The target is the energy transducer TonB from Sphaerotilaceae, possibly a single domain of it. The binder is an antibody Fv, with heavy-chain residues marked H: and light-chain residues marked L:. Residues written without a prefix, or called target residues, belong to TonB. Numbering runs sequentially along each chain shown.

Target: MIARIKPNIVFVDDLATNPEAVVLVRLAPDGRIIGHKLVRSSGVREWDQAVQRAIERTEVLPRDVDGRVPSSMEITFRPRE

Starting design: VH: QVQLVQSGAEVKKPGASVKVSCKASGYTFTKYGISWVRQAPGQGIEWMGWISPKYGGTNYAQKVQGRVTMTTDRSTSTAYMDLRSLRSDDTAVYYCARLDPGRYDEYSDDYYSDVWGQGTTVTVSS VL: DVVMTQSPLSLPVTLGQPASISCRSSQSLDDFFGDTDINWFQQRPGQSPRRLIYKASNRVSGVPDRFSGSGSGTDFTLKISRVEAEDVGFYYCMQDEDFIWTFGGGTKVEIK

Here is the predicted structure of the unmutated complex.
């Protein structure tokens, strides 16, 4: 799931910390991203914005191995994995 | 017991600065952000900003941008709000508060677990 | 920049009668999860504020059921079904999307 979003993250700062943002994402049955909401701020506004913009650019997440898509999911984002 | 305990009342002259402290106890300080609000006499609540103790990042209200600095000291579980270039209309009671929503896995009874400091009166007069 | 506008500014009420406070936001507070992210706070004289209502209509634990919230989009209401003496004080709506907190101007409830 993160692997589809991560390439769309545009973030230029090199932070000493590895801040963590958590975003709740709403999905259609076909995997289209139909909404999102920041549920934990990283404390770094530019990171929070970058991950939300990346979600908007991604548009679709892959189905699981059973062909199912959860109606929502929480995704944790850190600049360094 | 979860609590936020603030420093005592301050009297300042115009042009000075004030630094209010807010000591947290009873919870893991880095799990939640700290908001600062103020309330001038007879007026409503005005949000001033928010700080992440874990990462140090801040969001400031536009009205105080450039005059406020919020910091934390994780070793003492203390948040600070420093307001500079004081004016008479900065006279207010200043509160720190933990207002962040709960974790996604839901707590026992409530989505919010607000904690408020007792308030710090700052008076700016000549 | 979300702006929150409350009315009335002052609300004198007879004990035992209902009270209704309105709040309007400059943009929709509906989220993509079926919630409306509006909160209501009470501040009694000399006390710190306390949250009464979150997500438009959910009472915080320990808040009496005479308090109810409603509304969606940009228009929200807090109702007190029968005002009691301890309900005197200030009431604020508040939005908190994206970790920016915006309070309405407040409504003073007093017994006439």
């Amino acid at each position: 799931m993160i692997a589809r979003i991560k390439p769309n993250i545009v973030f230029v700062d090199d932070l000493a910390t590895n801040p963590e943002a958590v975003v709740l994402v709403r999905l259609a049955p076909d995997g289209r991203i139909i909404g999102h909401k920041l549920v934990r701020s990283s404390g770094v506004r530019e990171w929070d914005q970058a991950v939300q913009r990346a979600i908007e650019r991604t548009e679709v997440l892959p189905r699981d191995v059973d062909g199912r898509v959860p109606s929502s999911m929480e995704i944790t984002f850190r600049p360094r994995e | 017991q979860v609590q936020l305990v603030q420093s005592g009342a301050e009297v300042k002259k115009p042009g000075a600065s004030v630094k209010v402290s807010c000591k947290a106890s009873g919870y893991t300080f880095t799990k939640y952000g700290i908001s600062w609000v103020r309330q001038a006499p007879g007026q409503g609540i005005e949000w001033m900003g928010w700080i992440s103790p874990k990462y140090g990042g801040t969001n400031y209200a536009q009205k105080v941008q450039g005059r406020v600095t919020m910091t934390t000291d994780r070793s003492t579980s203390t948040a600070y709000m420093d307001l500079r270039s004081l004016r008479s209309d900065d006279t207010a009671v200043y509160y720190c508060a933990r207002l962040d929503p709960g974790r996604y896995d839901e707590y026992s009874d409530d989505y919010y677990s607000d904690v408020w400091g007792q308030g710090t009166t700052v008076t700016v007069s000549s | 920049d979300v702006v929150m506008t409350q009315s009335p500014l002052s609300l004198p009420v007879t004990l035992g009668q209902p009270a209704s406070i309105s709040c309007r936001s400059s943009q929709s507070l509906d989220d993509f999860f079926g919630d409306t992210d509006i909160n209501w706070f009470q501040q009694r004289p000399g006390q710190s504020p306390r949250r009464l209502i979150y997500k438009a209509s959910n009472r915080v634990s320990g808040v009496p059921d005479r308090f109810s919230g409603s509304g969606s989009g940009t228009d929200f209401t807090l109702k007190i079904s029968r005002v009691e003496a301890e309900d005197v004080g200030f009431y604020y709506c508040m939005q908190d999307e994206d970790f920016i907190w915006t309070f309405g101007g407040g409504t003073k409830v007093e017994i006439k």

The starting design sits across target strands that run from V22 to R26 and from I34 to R40, and reaches the adjoining loops. From the heavy chain, H:W50 and H:Y55 in CDR-H2 cover the loop around S41 to G43, with H:Y55 also reaching P19 and E20, while H:Y104 in CDR-H3 lies against E74. From the light chain, L:F33 in CDR-L1 spreads over L24, V25, R26, H36 and K37, beside L:F32, whose backbone hydrogen-bonds to R26. L:D31 and L:D37 form salt bridges with K37, and L:F99 in CDR-L3 covers L38 to S41.

Structures and outcomes alike are computed, not measured: every effect reported here rests on how a structure prediction model rates the interface.

### Round 1: H:Y55Q + H:R103K

The parent is the starting design. In CDR-H2, H:Y55 lies against P19, E20 and S42, and its side chain hydrogen-bonds to the backbone of E20. H:R103, in CDR-H3, has no lasting contact with the target. Together the substitutions are predicted to be harmless, with binding about level with the parent, which stays as it was. H:Q55 only grazes N18, E20 and S42, H:K103 remains free of the target, and H:W50 loses its contact with G43. The contacts thin out without a matching predicted cost, and they do not explain why.

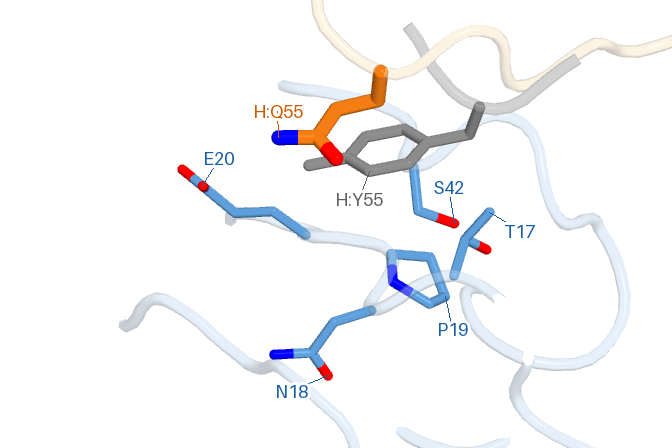
Close-up of H:Y55Q near target residues T17, N18, P19, E20 and S42, with the old side chain gray, the new one orange and the target blue. In every panel, a dashed line is a polar contact in that particular model; the text follows the consensus of the predictions, so the two can differ.

### Round 2: H:R103K + L:D98N

H:R103K appears again, now with a substitution in CDR-L3, where L:D98 brushes L38 and Q52. The pair is predicted to bind more tightly than the parent, and both substitutions are carried forward. L:N98 hydrogen-bonds to Q52, while H:K103 still touches nothing on the target. The new polar contact is a plausible source of the gain, but the round does not separate the two changes.

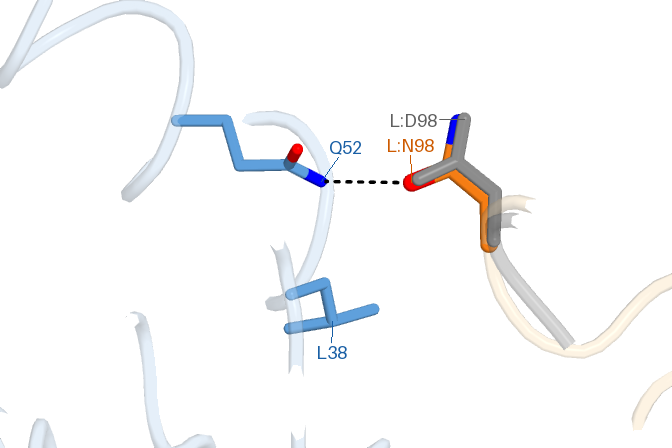
Close-up of L:D98N beside target residues L38 and Q52.

### Round 3: H:W50V

H:W50 sits in CDR-H2 with its broad aromatic side chain against S41 and G43. Replacing it with valine is predicted to bind more weakly, so the parent keeps tryptophan. H:V50 makes no lasting contact with the target. The likely reason is size: valine is much smaller and leaves this part of the loop uncovered.

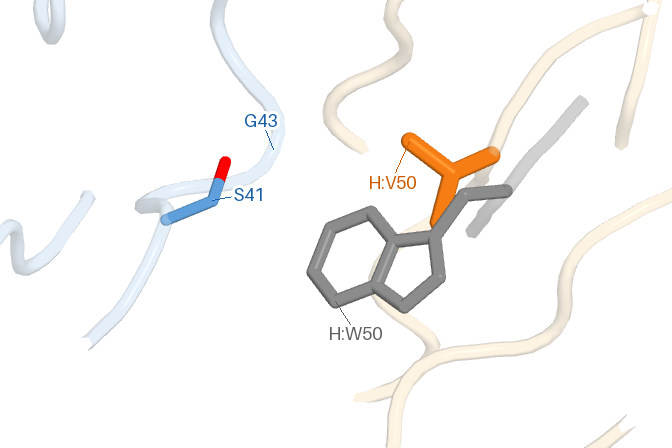
Close-up of H:W50V beside target residues S41 and G43.

### Round 4: H:G102N

H:G102 is in CDR-H3 and, having no side chain, makes no lasting contact with the target. Asparagine here is predicted to be helpful, and H:G102N joins the parent. The new side chain merely skims V39 and R40. The larger change is in its neighbors, as the backbones of H:P101 and H:K103 now hydrogen-bond to those of S41 and V39. That backbone pairing, more than the asparagine side chain itself, may account for the gain.

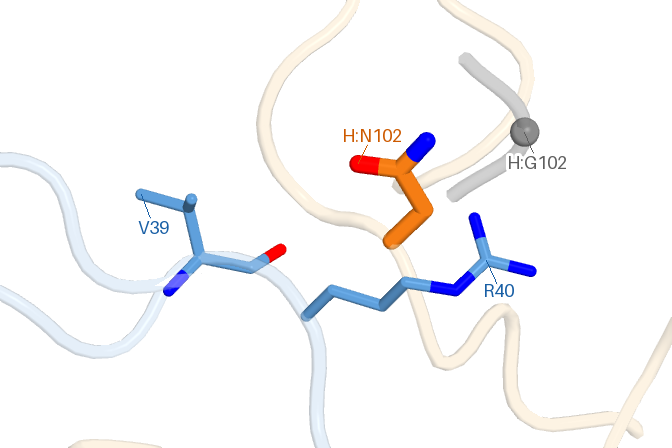
Close-up of H:G102N near target residues V39 and R40, with the old binder laid onto the new pose.

### Round 5: H:Y104I

In the current parent, H:Y104 of CDR-H3 rests against V39. The substitution exchanges its aromatic ring for a smaller, purely aliphatic side chain. Predicted binding is weaker, and the parent is unchanged. H:I104 reaches no target residue, and the backbone hydrogen bonds from H:P101 to S41 and from H:K103 to V39 disappear. H:Y55 gains a hydrogen bond and closer contact with E20, which apparently does not make up for losing the CDR-H3 pairing.

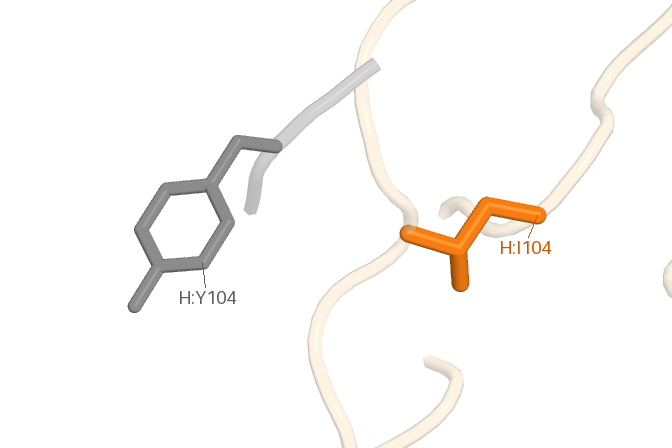
Close-up of H:Y104I, with the old binder laid onto the new pose and no target residue close enough to be drawn.

### Round 6: L:F33H

L:F33, in CDR-L1, lies across L24, V25, R26, H36 and K37. Histidine keeps a ring but makes it smaller and more polar. The model expects much weaker binding, and phenylalanine stays in the parent. L:H33 holds on to L24 alone. L:F32 shifts toward L24, R26 and H36, while H:N59 loses a hydrogen bond to R45. A polar ring probably suits this partly greasy surface less well than phenylalanine.

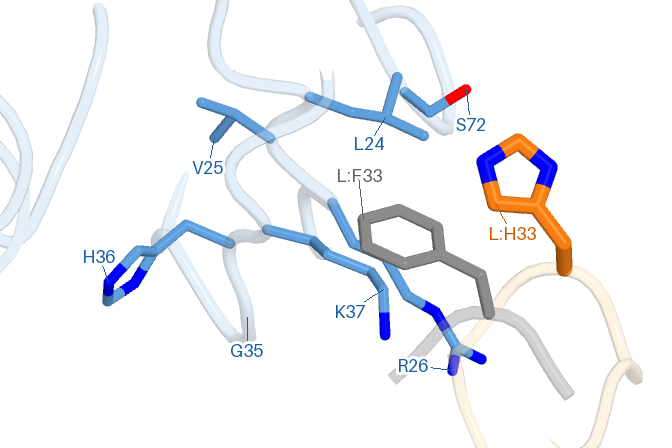
Close-up of L:F33H among target residues L24, V25, R26, G35, H36, K37 and S72.

### Round 7: H:G33F

H:G33, in CDR-H1, has no lasting contact with the target. Phenylalanine is a large addition at this position. It is predicted to bind more tightly, and H:G33F enters the parent. H:F33 settles against S41 and G43. In exchange, H:W50 lets go of S41, and hydrogen bonds to R45 from H:N59 and from the backbone of H:Y60 are lost. The broad aromatic surface over the loop seems to be worth more than those contacts.

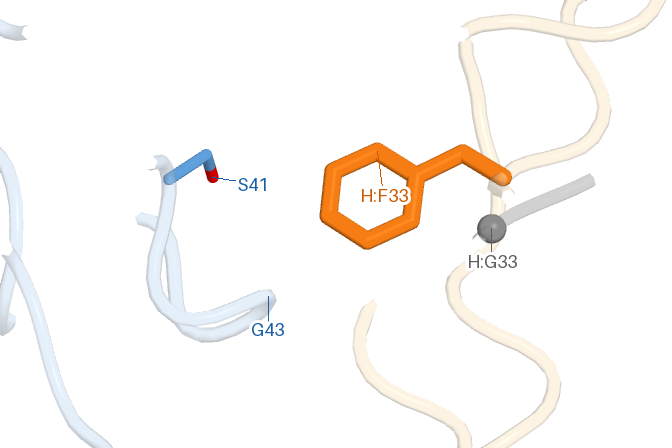
Close-up of H:G33F beside target residues S41 and G43.

### Round 8: H:F33I

The same CDR-H1 position changes again, from the phenylalanine now covering S41 and G43 to isoleucine. Predicted binding falls sharply, and H:F33 remains in the parent. H:I33 only brushes S41 and G43, although H:Y55 gains contact with S42. Both side chains are hydrophobic, so the difference probably lies in the size and flatness of the aromatic ring.

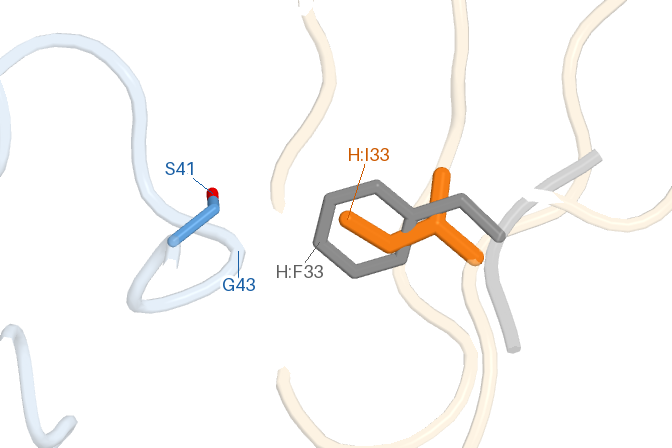
Close-up of H:F33I beside target residues S41 and G43.

### Round 9: L:D31Q + L:F32E

Both positions are in CDR-L1. L:D31 forms a salt bridge with K37. L:F32 covers R26, I34 and G35, and its backbone hydrogen-bonds to R26. The pair is predicted to be harmful, and neither substitution is kept. L:Q31 loses K37 altogether, while L:E32 keeps the backbone bond and its contact with R26 but leaves I34 and G35. L:F33 picks up G35, and L:N98 loses Q52. Losing the negative charge opposite K37 is a likely contributor, though the two changes cannot be told apart.

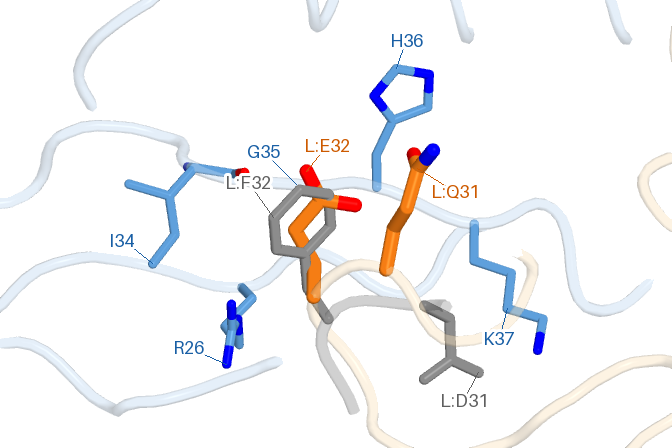
Close-up of L:D31Q + L:F32E near target residues R26, I34, G35, H36 and K37.

### Round 10: L:D37Y

L:D37, also in CDR-L1, makes a salt bridge with K37. Tyrosine removes its charge and adds bulk. The outcome is much weaker predicted binding, and the parent keeps aspartate. L:Y37 does hydrogen-bond to K37, L:D35 forms a salt bridge with the same lysine, and H:Y104 bonds to E74. Yet L:N98 loses Q52, and L:F99 pulls away from V39 and R40. The bulkier tyrosine may disturb the light chain's fit more than its new bond repays.

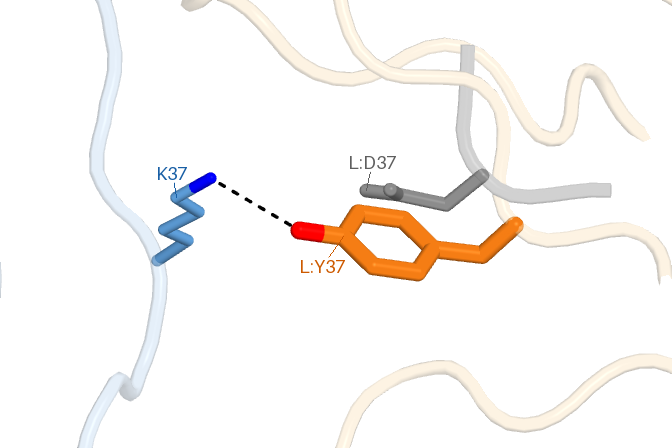
Close-up of L:D37Y beside target residue K37.

### Round 11: H:G57D + L:F99W

H:G57, in CDR-H2, just reaches G43, whereas L:F99, in CDR-L3, covers L38, V39, R40 and S41. The pair is predicted to bind far more weakly, and the parent stands. The model cannot place this complex reliably, so the new contacts cannot be read and no reason can be drawn from them. Nor can the loss be assigned to either substitution.

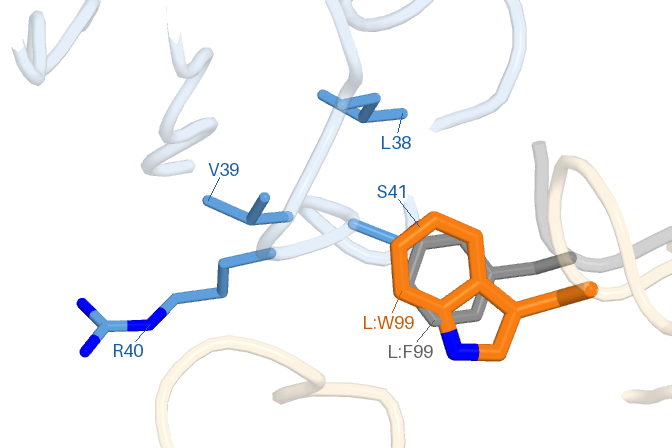
Close-up of L:F99W near target residues L38, V39, R40 and S41.

### Round 12: L:N98D

This substitution returns CDR-L3 position 98 to its starting residue. In the parent, L:N98 hydrogen-bonds to Q52. The reversal is predicted to be harmless, and the parent retains asparagine. L:D98 merely skims L38 and Q52, while H:Y55 gains contact with S42. In this background, then, the bond to Q52 appears to add little, which leaves the source of the gain in round 2 open.

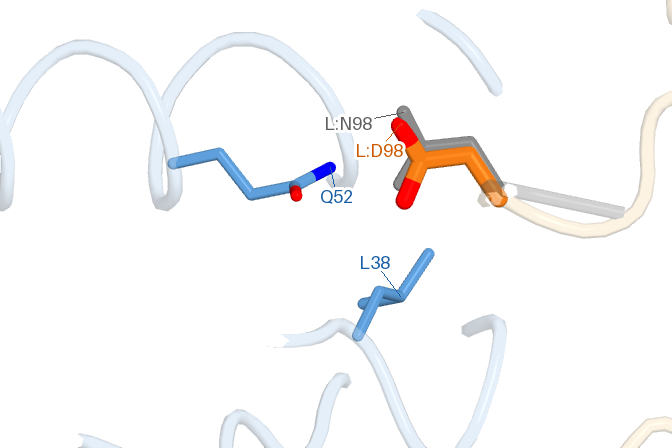
Close-up of L:N98D beside target residues L38 and Q52.

### Round 13: H:N59R

H:N59 sits in CDR-H2 against R45. Arginine is longer and positively charged. Predicted binding is much weaker, and the parent is unchanged. H:R59 still lies against R45, but now as one positive charge beside another, and L:N98 loses its bond to Q52. Charge repulsion is the probable cause.

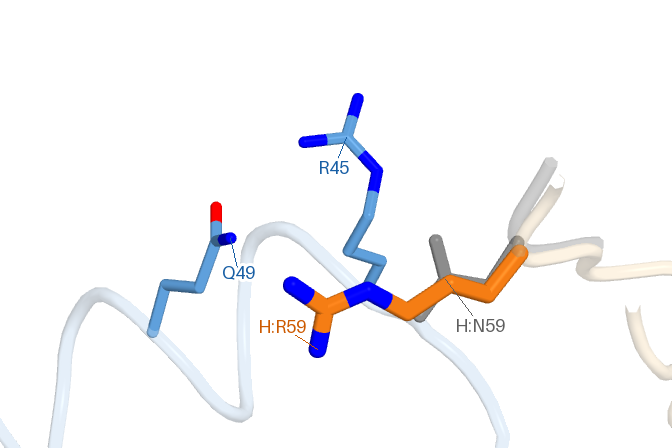
Close-up of H:N59R near target residues R45 and Q49.

### Round 14: H:N102F + L:D37Y

H:N102 skims V39 and R40 from CDR-H3, and L:D37 holds its salt bridge with K37. The combination is predicted to be strongly harmful, and neither change is adopted. H:F102 gains firmer contact with R40, L:Y37 hydrogen-bonds to K37, and L:N98 loses Q52. Since L:D37Y alone already had a large predicted cost, it probably contributes here too; the effect of H:N102F is not isolated.

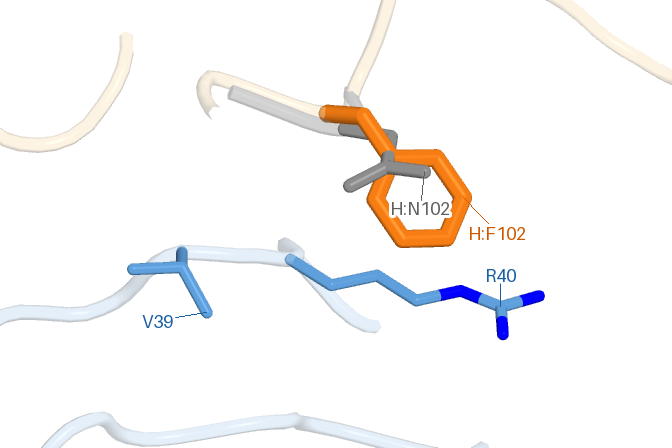
Close-up of H:N102F near target residues V39 and R40.

### Round 15: L:F99S

Here L:F99 changes alone, from a ring covering L38, V39, R40 and S41 to a small, polar serine. The model predicts much weaker binding, and phenylalanine stays. L:S99 has no lasting contact with the target. L:F32 leaves I34 and L:N98 loses Q52, while H:Y55 gains S42 and H:Y104 bonds to E74. The simplest explanation is the loss of a large hydrophobic surface.

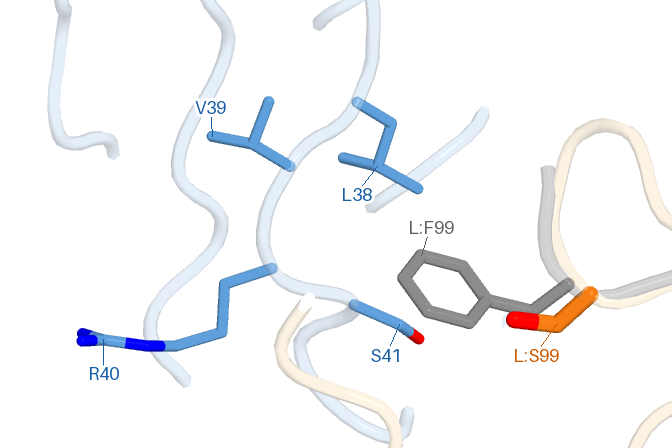
Close-up of L:F99S near target residues L38, V39, R40 and S41.

### Round 16: H:Y104N + L:F99I

In this parent, H:Y104 only grazes V39 and E74, while L:F99 keeps its broad contact from L38 to S41. The pair is predicted to bind much more weakly, and the parent holds. H:N104 hydrogen-bonds to E74 and H:Y55 gains S42, but L:I99 scarcely reaches S41, and L:N98 loses Q52. Isoleucine's smaller, non-aromatic side chain may not cover the strand as phenylalanine does, though the paired change leaves some doubt.

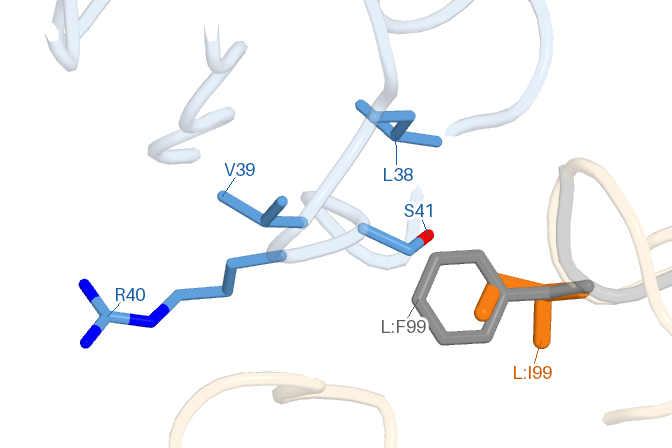
Close-up of L:F99I near target residues L38, V39, R40 and S41.

### Round 17: L:F33W + L:N98Y

L:F33 spans L24, V25, R26, H36 and K37, and L:N98 hydrogen-bonds to Q52. Both positions receive larger aromatic residues. Predicted binding drops sharply, and neither substitution is carried forward. Yet L:W33 keeps its predecessor's contacts and adds a hydrogen bond to S72, while L:Y98 bonds to H36 and lies against H36, K37, L38 and Q52. The recorded loss is the salt bridge between L:D37 and K37, which may matter but hardly explains so large a drop.

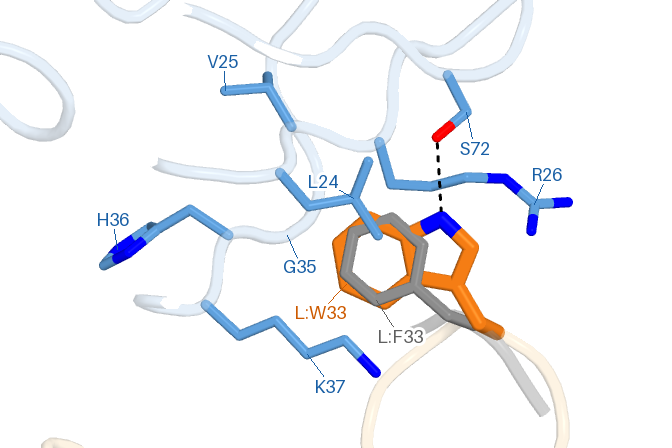
Close-up of L:F33W among target residues L24, V25, R26, G35, H36, K37 and S72.

### Round 18: H:Y104I + H:D105S

H:Y104 grazes V39 and E74, and its CDR-H3 neighbor H:D105 has no lasting target contact. The pair is predicted to be helpful, and both substitutions join the parent. H:I104 now rests against V39, a match of two hydrophobic side chains, and L:F33 gains S72. H:S105 stays clear of the target. The same H:Y104I was unfavorable in round 5, before H:G33F and without H:D105S, so its value depends on context; which difference matters is not resolved.

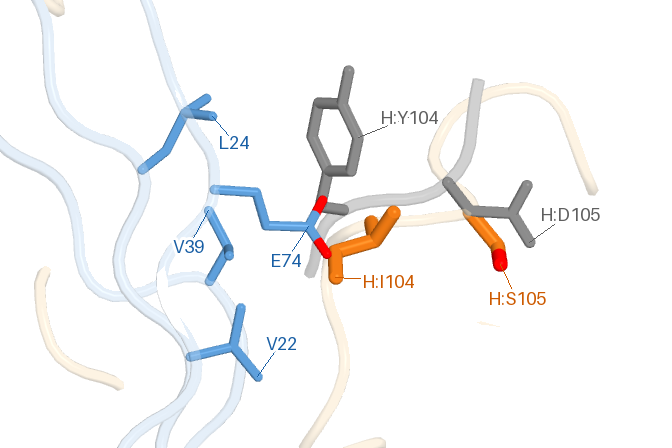
Close-up of H:Y104I + H:D105S near target residues V22, L24, V39 and E74.

### The final design

The design from round 18 is the overall best, and is predicted to bind far more tightly than the starting design. It carries H:G33F, H:G102N, H:R103K, H:Y104I, H:D105S and L:D98N.

Final design: VH: QVQLVQSGAEVKKPGASVKVSCKASGYTFTKYFISWVRQAPGQGIEWMGWISPKYGGTNYAQKVQGRVTMTTDRSTSTAYMDLRSLRSDDTAVYYCARLDPNKISEYSDDYYSDVWGQGTTVTVSS VL: DVVMTQSPLSLPVTLGQPASISCRSSQSLDDFFGDTDINWFQQRPGQSPRRLIYKASNRVSGVPDRFSGSGSGTDFTLKISRVEAEDVGFYYCMQDENFIWTFGGGTKVEIK

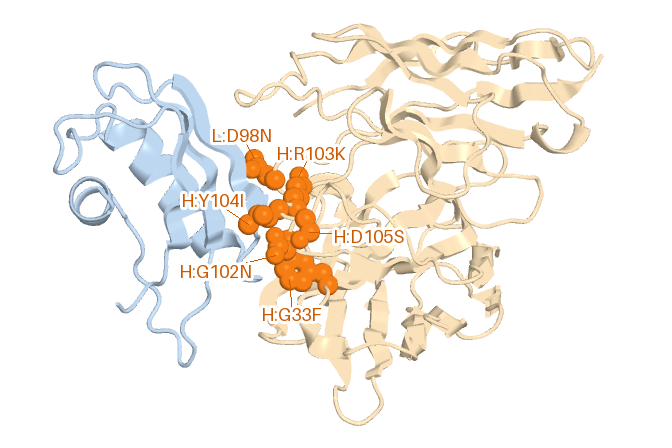
The whole final complex, with the target pale blue, the binder pale orange and the side chains that differ from the start shown as orange spheres.

### What this target wants from a binder

The predictions favor broad aromatic side chains at a few key positions. L:F33 covers the strands around L24 and H36, and L:F99 covers L38 to S41; serine at 99 and histidine at L:33 are each costly on their own. Larger is not clearly better, since tryptophan at either position appears only in unfavorable pairs. Over the S41 to G43 loop, phenylalanine at H:33 is favored over both glycine and isoleucine, and tryptophan at H:50 over valine.

K37 calls for negative charge. L:D37 is strongly favored over tyrosine, and L:D31 probably helps in the same way, though it changed only alongside L:F32. Near R45, a neutral side chain at H:59 is favored, and added positive charge is best avoided.

CDR-H3 appears to work largely through backbone pairing with V39 and S41, which appears with H:N102. Isoleucine at H:104 suits V39 in the final background but not in an earlier one. H:55 and L:98 look more forgiving: glutamine at H:55, alongside H:R103K, and aspartate at L:98 are both predicted to be harmless. Finally, extra contacts alone are a poor guide, because substitutions that add them can still be predicted to weaken binding.